# Fitting a minibinder to a hemerythrin-like protein

How can a small helical protein cover a surface where nonpolar side chains lie among exposed backbone groups and charges of both signs? Burying nonpolar surface is generally favorable, but polar groups that lose their water need new partners. That is the problem posed by this site on a hemerythrin-like domain-containing protein from Bacillales.

Target sequence: MEGCMSSMMGNGPIILSKGLKQLKEEHPPLLAMLEEVLYITIKMEESPDRALFEKLTEQVQNFCSMLDPHSEREEGVLFRMMEQYLGKGTGPIAVMEYEHDQAKSCIKAFLRAAEGIEHLSEKEMAEHSGLIKKAYYTLTQHFSKEENVLFPMAENLLNEHEKDELYIKIQQI

Starting binder, 64 residues: MSEREREREELLRQLEPYRRQLKRLRKFRRKSGDDPEVKAIFEEFAAITAKGIREVRERLRRLR

Folding the sequences together gives this model.
Amino acid sequence: MEGCMSSMMGNGPIILSKGLKQLKEEHPPLLAMLEEVLYITIKMEESPDRALFEKLTEQVQNFCSMLDPHSEREEGVLFRMMEQYLGKGTGPIAVMEYEHDQAKSCIKAFLRAAEGIEHLSEKEMAEHSGLIKKAYYTLTQHFSKEENVLFPMAENLLNEHEKDELYIKIQQI
Amino acid sequence: MSEREREREELLRQLEPYRRQLKRLRKFRRKSGDDPEVKAIFEEFAAITAKGIREVRERLRRLR
């Protein structure tokens, strides 16, 4: 995977500037947390259990604490810079923002259901856990699009001042 | 300026950035390797951009 993405924009690996490198390097810990929540959702599908649902809820909350600043760095800084090159309303940035919205909506719906755990059957707990499975697939595909295409495009399109500005501004989030 | 003329001007302003975006996506795609996953991502981005252009052109046609 690394070599494929690194070769996309010509001969040899592409080296990401500090800001884009940081955003890419934020993905592995997020992916590790996503694998943990997927494992729990699979267990919930097999044998629904309240203690397991509570564990999933805690892991989803922990994931959000890491995801939210990462997505804000992308939405608030990187995507705004990229719009001047790629436009608004359609194309790559529109796809990326839609995927953020989809994943966040699934997570929010799950967490709202979890607030009412006292009123959920184990079957309902398993059903709501499916929202996290949807978020998992949306986000893993999203990170792949960023690493394989969007970040290399950003490295090619942004000038050196914009690359420095990206790094500086994402430290403030 | 009429509502119709204002809408027409807005739609025309959208077309050039979208066409430039599609041209850039195709340029990056030509430089990418043969990885099918990378190609599929570019095809998705290009298809969505092309759909956006078609929708703008259709609305412009209706405003003639």

The binder's first helix lies against target residues including Tyr85, Leu86, Met153 and Leu157, while its second reaches Val95, Lys145 and Val149. Every structure and outcome here reflects a computer prediction of the interface, not an experiment. Each trial mutates the working design, meaning the best one so far.

## Trial 1

What happens when K31A shortens a lysine in the binder's first helix?

Result: The mutation is predicted to be neutral and is not kept. Lys31 only grazes target Met9 and Gly10, and alanine makes similarly faint contact with Met5, Ser6 and Met9. The long, charged side chain appears to contribute little.

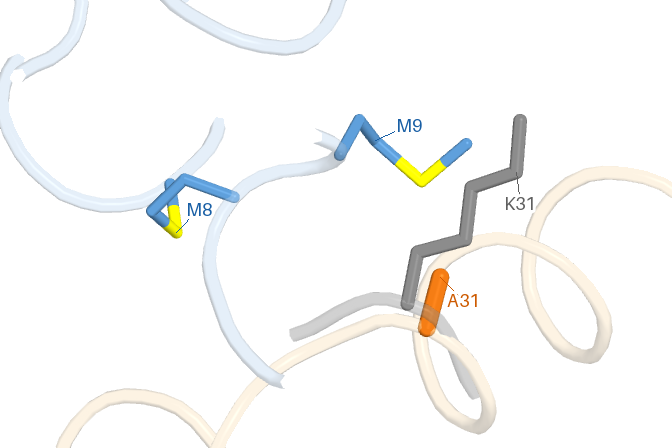
K31A beside target Met8 and Met9, with the old side chain gray, the new one orange and target residues blue. The close-ups each come from a single predicted structure, whose polar contacts are dashed; the text counts only contacts that most of the models share.

## Trial 2

How does E44F, an aromatic ring in place of an acid on the second helix, fare?

Result: It is predicted to be severely damaging and is discarded. Glu44 forms a salt bridge with target Lys145, although it also sits near the like-charged Glu99. With phenylalanine, the binder cannot be placed reliably. The salt bridge may be worth more than any relief from repulsion.

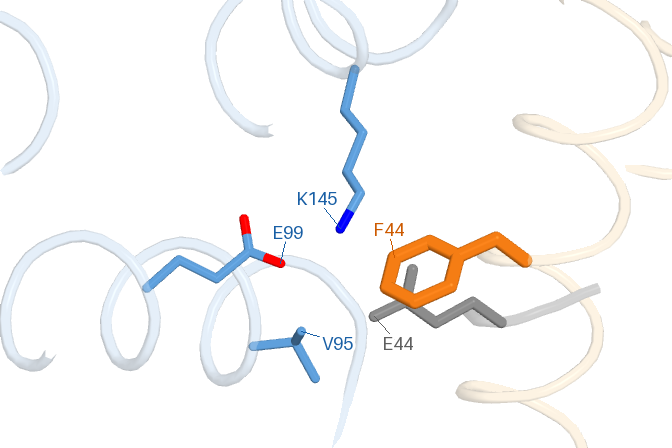
E44F near target Val95, Glu99 and Lys145.

## Trial 3

What follows from F42Q+F45L+G52A, all on the second helix?

Result: This is a much poorer predicted binder, so the working design stands. Phe42 rests on target Val149, Phe45 nestles among Pro92, Val95, Met96, Lys145 and Val149, and Gly52 skims target Thr90. The variant's binding arrangement is uncertain. Losing nonpolar surface from both rings is a plausible cause, but no mutation is isolated.

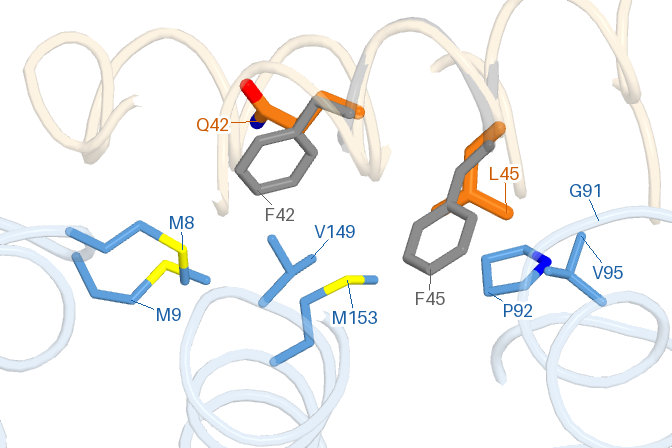
F45L and F42Q laid onto the earlier pose, near target Pro92, Val95, Val149 and Met153.

## Trial 4

What is the effect of L25A+F28Y+E37Q, spread over both helices?

Result: The predicted effect is strongly negative, and the set is dropped. Leu25 covers target Pro92 and Met153, Phe28 meets target Met9, Met153, Asn156 and Leu157, and Glu37 hydrogen-bonds to target Ser144. No dependable complex emerges for the variant. The shortened side chain, added hydroxyl or removed charge could each be responsible.

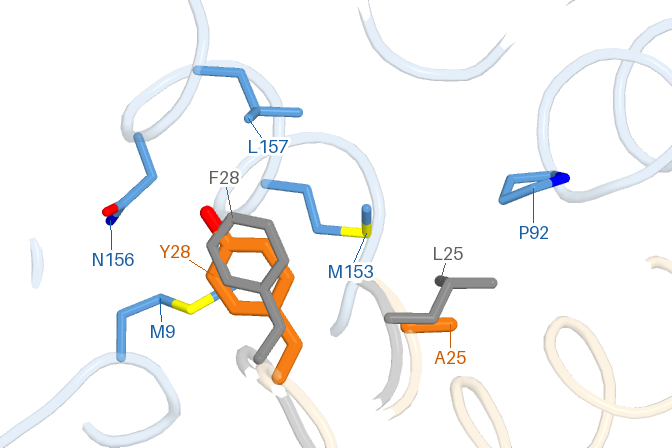
F28Y and L25A laid onto the earlier pose, near target Pro92, Met153 and Leu157.

## Trial 5

How does the binder respond to the smaller side chains of R24H+F28L+F45L?

Result: The combination is predicted to be tolerated but is not adopted. His24 touches target Leu86 and Leu157, lacking arginine's hydrogen bond to the Tyr85 backbone. Leu28 meets target Val149, Pro152 and Met153, while Leu45 retains target Pro92, Val95 and Val149. The binder shifts, losing hydrogen bonds to target Lys88 and Thr90. In this combination, nonpolar contact seems sufficient without either phenyl ring.

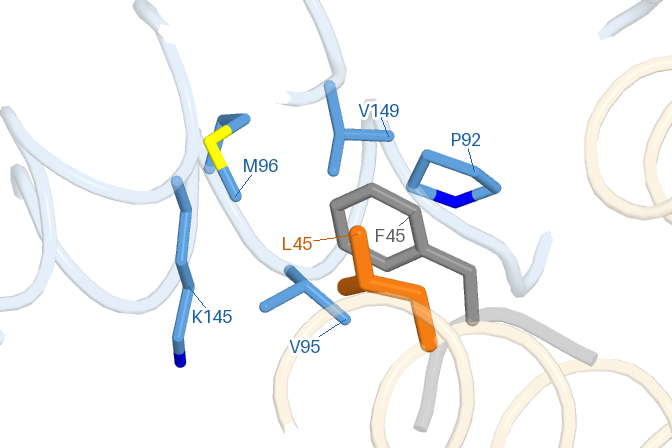
F45L among target Pro92, Val95, Met96, Lys145 and Val149.

## Trial 6

What does F45Y do by adding a hydroxyl to this second-helix ring?

Result: It is predicted to weaken binding, so Phe45 stays. Tyrosine still contacts target Pro92, Val95, Met96 and Val149, but no longer Lys145. Its hydroxyl gains no hydrogen bond to the target and may be costly to bury in such nonpolar surroundings.

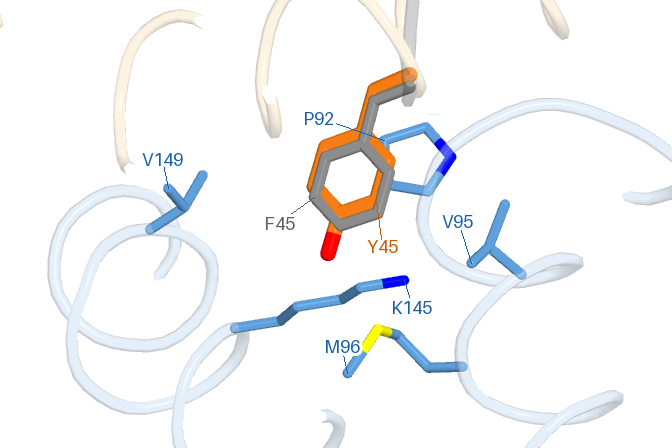
F45Y among target Pro92, Val95, Met96, Lys145 and Val149.

## Trial 7

What happens when I48S puts a small polar residue on the second helix?

Result: The mutation is predicted to be beneficial and enters the working design. Ile48 leans on target Val95, with its backbone hydrogen-bonded to Thr90. Serine gives up the Val95 contact but keeps that bond, settles against target Gly91, and adds hydrogen bonds to Thr90 and the Gly91 backbone. A compact hydroxyl-bearing side chain probably suits this loop's accessible polar groups.

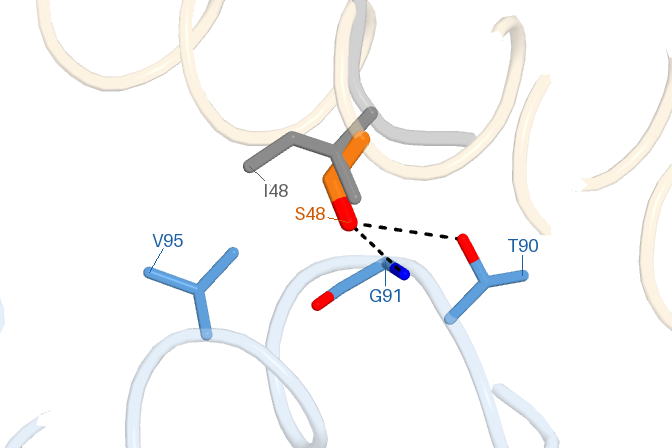
I48S beside target Thr90, Gly91 and Val95.

## Trial 8

Does K27R, exchanging positive side chains on the first helix, matter?

Result: The predicted effect is negligible, and Lys27 remains. Neither residue makes lasting contact with the target, so arginine's extra hydrogen-bonding capacity apparently goes unused.

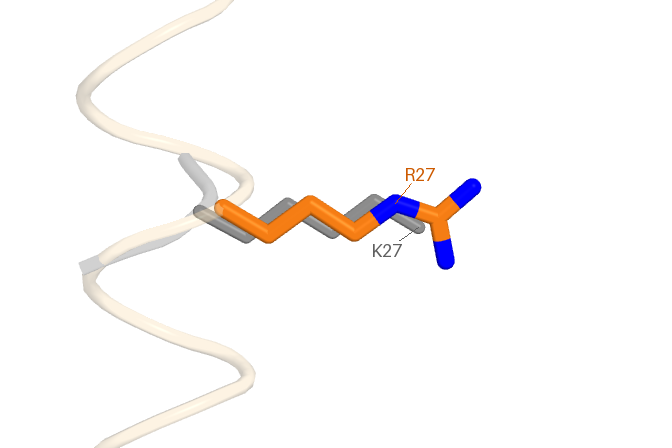
K27R, with no target residue close enough to draw.

## Trial 9

How does F42L, replacing a second-helix ring with a branched chain, fare?

Result: It is predicted to be tolerated, though it is not carried forward. Phe42 touches target Val149 and Met153 in the working design, whereas leucine reaches only Val149. Binder Val38 also gains contact with Val149, perhaps compensating for the smaller side chain.

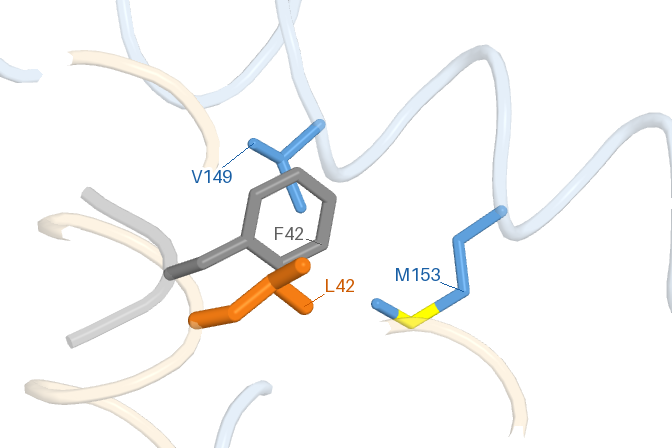
F42L beside target Val149 and Met153.

## Trial 10

What comes of G52L, which adds a side chain farther along the second helix?

Result: The variant is a poorer predicted binder and is set aside. Glycine only brushes target Thr90, while leucine presses against it. Added contact alone does not explain the decline, although bulk may crowd this polar loop.

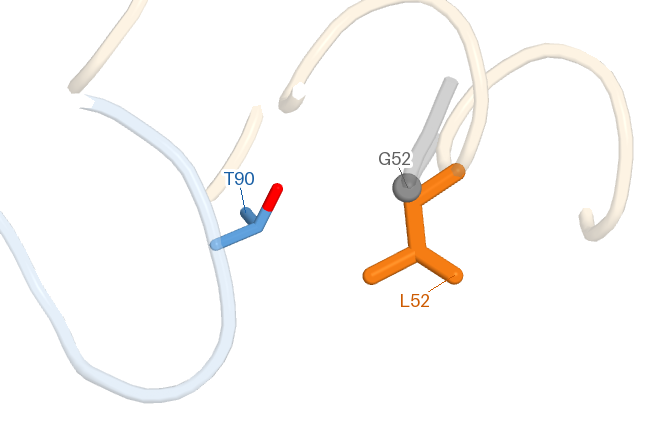
G52L beside target Thr90.

## Trial 11

What happens when E44Y exchanges the second-helix carboxylate for a phenol?

Result: This is predicted to be highly deleterious, and Glu44 is retained. Tyrosine loses the salt bridge to target Lys145 and finds no stable partner. The binder shifts, and its first helix loses contacts with target Leu86 and a hydrogen bond to the Tyr85 backbone. Together with E44F, this suggests that the charge pair helps position the binder in a way an aromatic ring cannot.

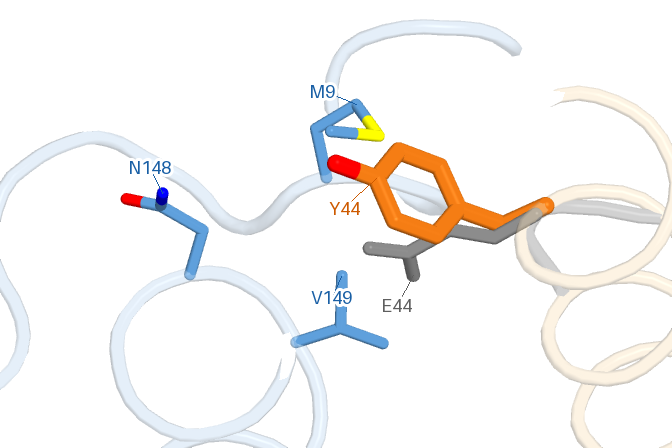
E44Y with the old binder laid onto the new pose, showing target Met9, Asn148 and Val149.

## Trial 12

What does R20K+L25Y+E44D do across the two helices?

Result: It is predicted to weaken binding greatly and is rejected. Binder position 20 has no persistent contact either way, Tyr25 meets target Pro92 as leucine does, and Asp44 keeps the salt bridge to target Lys145. However, binder Gln21 and Arg24 lose hydrogen bonds to the target backbone at Thr90 and Tyr85, respectively. The bulkier tyrosine or shorter acid may disturb the fit, and preserving charge is evidently not enough.

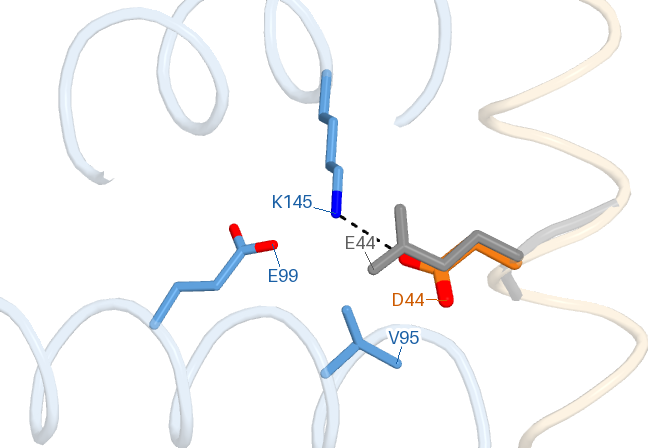
E44D near target Val95, Glu99 and Lys145.

## Trial 13

How does Y18S+Q21W+K31Q, all on the first helix, turn out?

Result: The predicted effect is negative, and none of these is kept. Ser18 loses tyrosine's contact with target Thr90, and Gln31 merely skims target Ser7 and Met8. Trp21 spreads over target Leu86, Pro92, Met153 and Leu157 but lacks glutamine's hydrogen bonds to the Leu86 and Thr90 backbones. Binder Arg24 and Leu25 also lose contacts, so the large ring may compete with its neighbors, though its effect is not isolated.

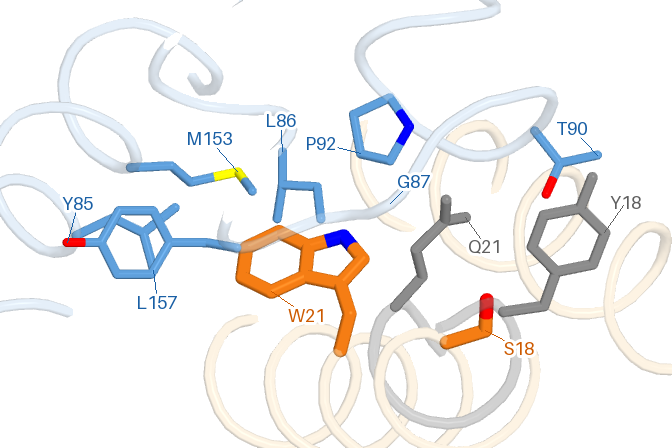
Q21W and Y18S near target Leu86, Thr90, Pro92, Met153 and Leu157.

## Trial 14

What follows when R24I makes a charged first-helix position nonpolar?

Result: The mutation is predicted to be advantageous and joins I48S in the working design. Arg24 hydrogen-bonds to the target Tyr85 backbone and lies along Tyr85, Leu86 and Leu157. Isoleucine only lightly touches Tyr85, Leu86 and Met153. Target Thr90 meanwhile gains a hydrogen bond with binder Gln21 and loses those with Ser48. The contacts do not readily explain the gain, but removing a charge from beside nonpolar residues may help.

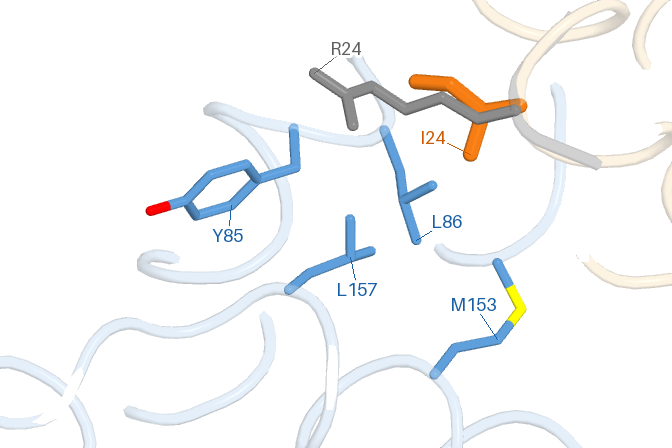
R24I near target Tyr85, Leu86, Met153 and Leu157.

## Trial 15

What follows when I41R makes a nonpolar second-helix position charged?

Result: The variant is a far poorer predicted binder, so Ile41 stays. Isoleucine lies against target Lys145 and Val149, and arginine leaves the binder without a trustworthy placement. A long cation probably fits this nonpolar contact badly and may repel Lys145.

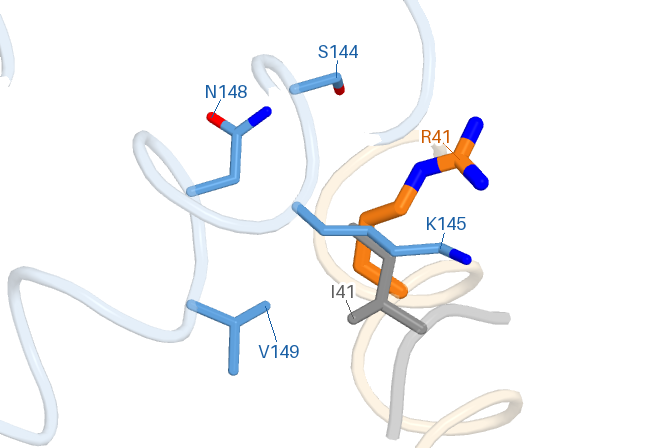
I41R near target Ser144, Lys145, Asn148 and Val149.

## Trial 16

What is the effect of Y18R+K31A+A46I, involving both helices?

Result: The set is predicted to strengthen binding and enters the working design. Tyr18's contact with target Thr90 becomes a glancing one with arginine, Ala31 sits against target Met9, and binder position 46 still has no regular partner. Binder Ile24 gains target Leu157, and Leu25 and Phe45 gain target Met153, while Gln21 loses its hydrogen bonds to the target. Closer nonpolar packing may explain the benefit. No single mutation earns the credit, and K31A alone is predicted to be neutral in the starting design.

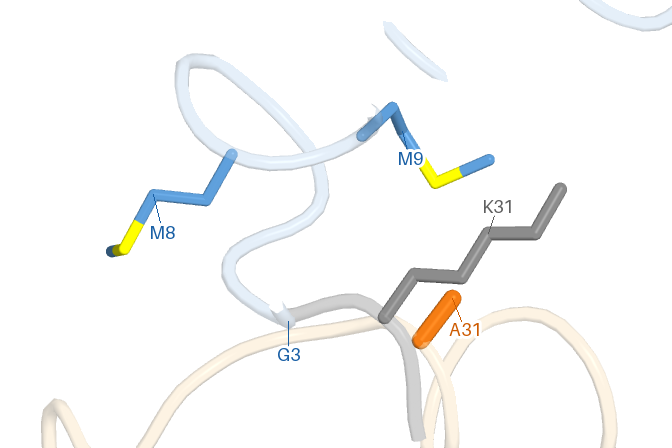
K31A near target Gly3, Met8 and Met9.

## Trial 17

How does the binder respond to F28M+F42L+E44G, which removes two rings and a charge?

Result: The combination is predicted to be damaging and is not adopted. The binder shifts, with Met28 meeting target Val149 and Met153 but losing phenylalanine's contacts with Met5, Asn156 and Leu157. Leu42 keeps target Val149, while Gly44 forfeits Val95 and the Lys145 salt bridge. Since F42L alone appears tolerated, the other mutations are likelier causes, and glycine may also loosen the helix.

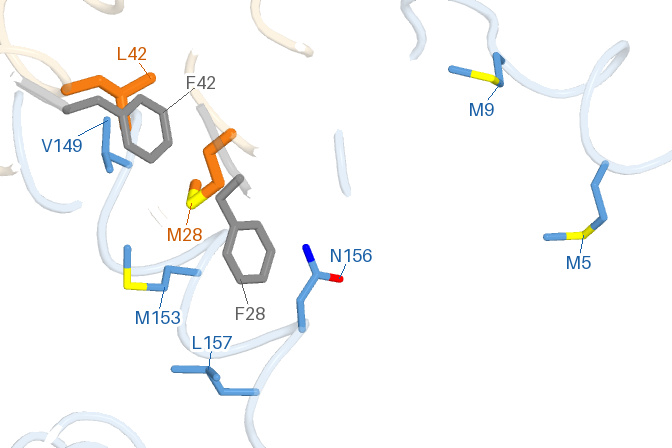
F28M and F42L near target Met5, Val149, Met153, Asn156 and Leu157.

## The final design

The best design carries Y18R+R24I+K31A+A46I+I48S. It is a much better predicted binder than the start, with a confidently modelled interface.

Final sequence: MSEREREREELLRQLEPRRRQLKILRKFRRASGDDPEVKAIFEEFIASTAKGIREVRERLRRLR

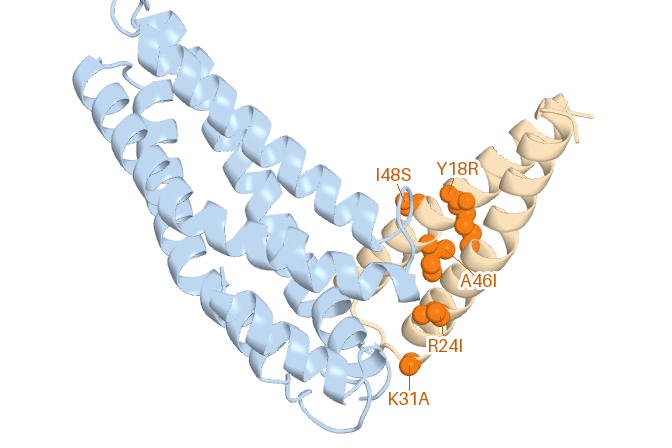
The final complex, with the target pale blue, the binder pale orange and side chains that differ from the start as orange spheres.

## What this target wants

The predictions favor a nonpolar center, with binder Leu25, Phe28, Ile41, Phe42 and Phe45 covering target Pro92, Val95, Met96, Val149, Met153 and Leu157. Leucine appears acceptable at binder position 42, and at 28 and 45 in one combination. Around this center, they favor Glu44 paired with target Lys145, a small polar Ser48 against target Gly91, and isoleucine over arginine at binder position 24.

On the binder, they disfavor aromatic rings at 44, arginine at 41, tyrosine at 45 and leucine at 52. Tryptophan at 21, glutamine at 42 and replacements of Leu25 also merit caution, though that evidence comes only from combined mutations.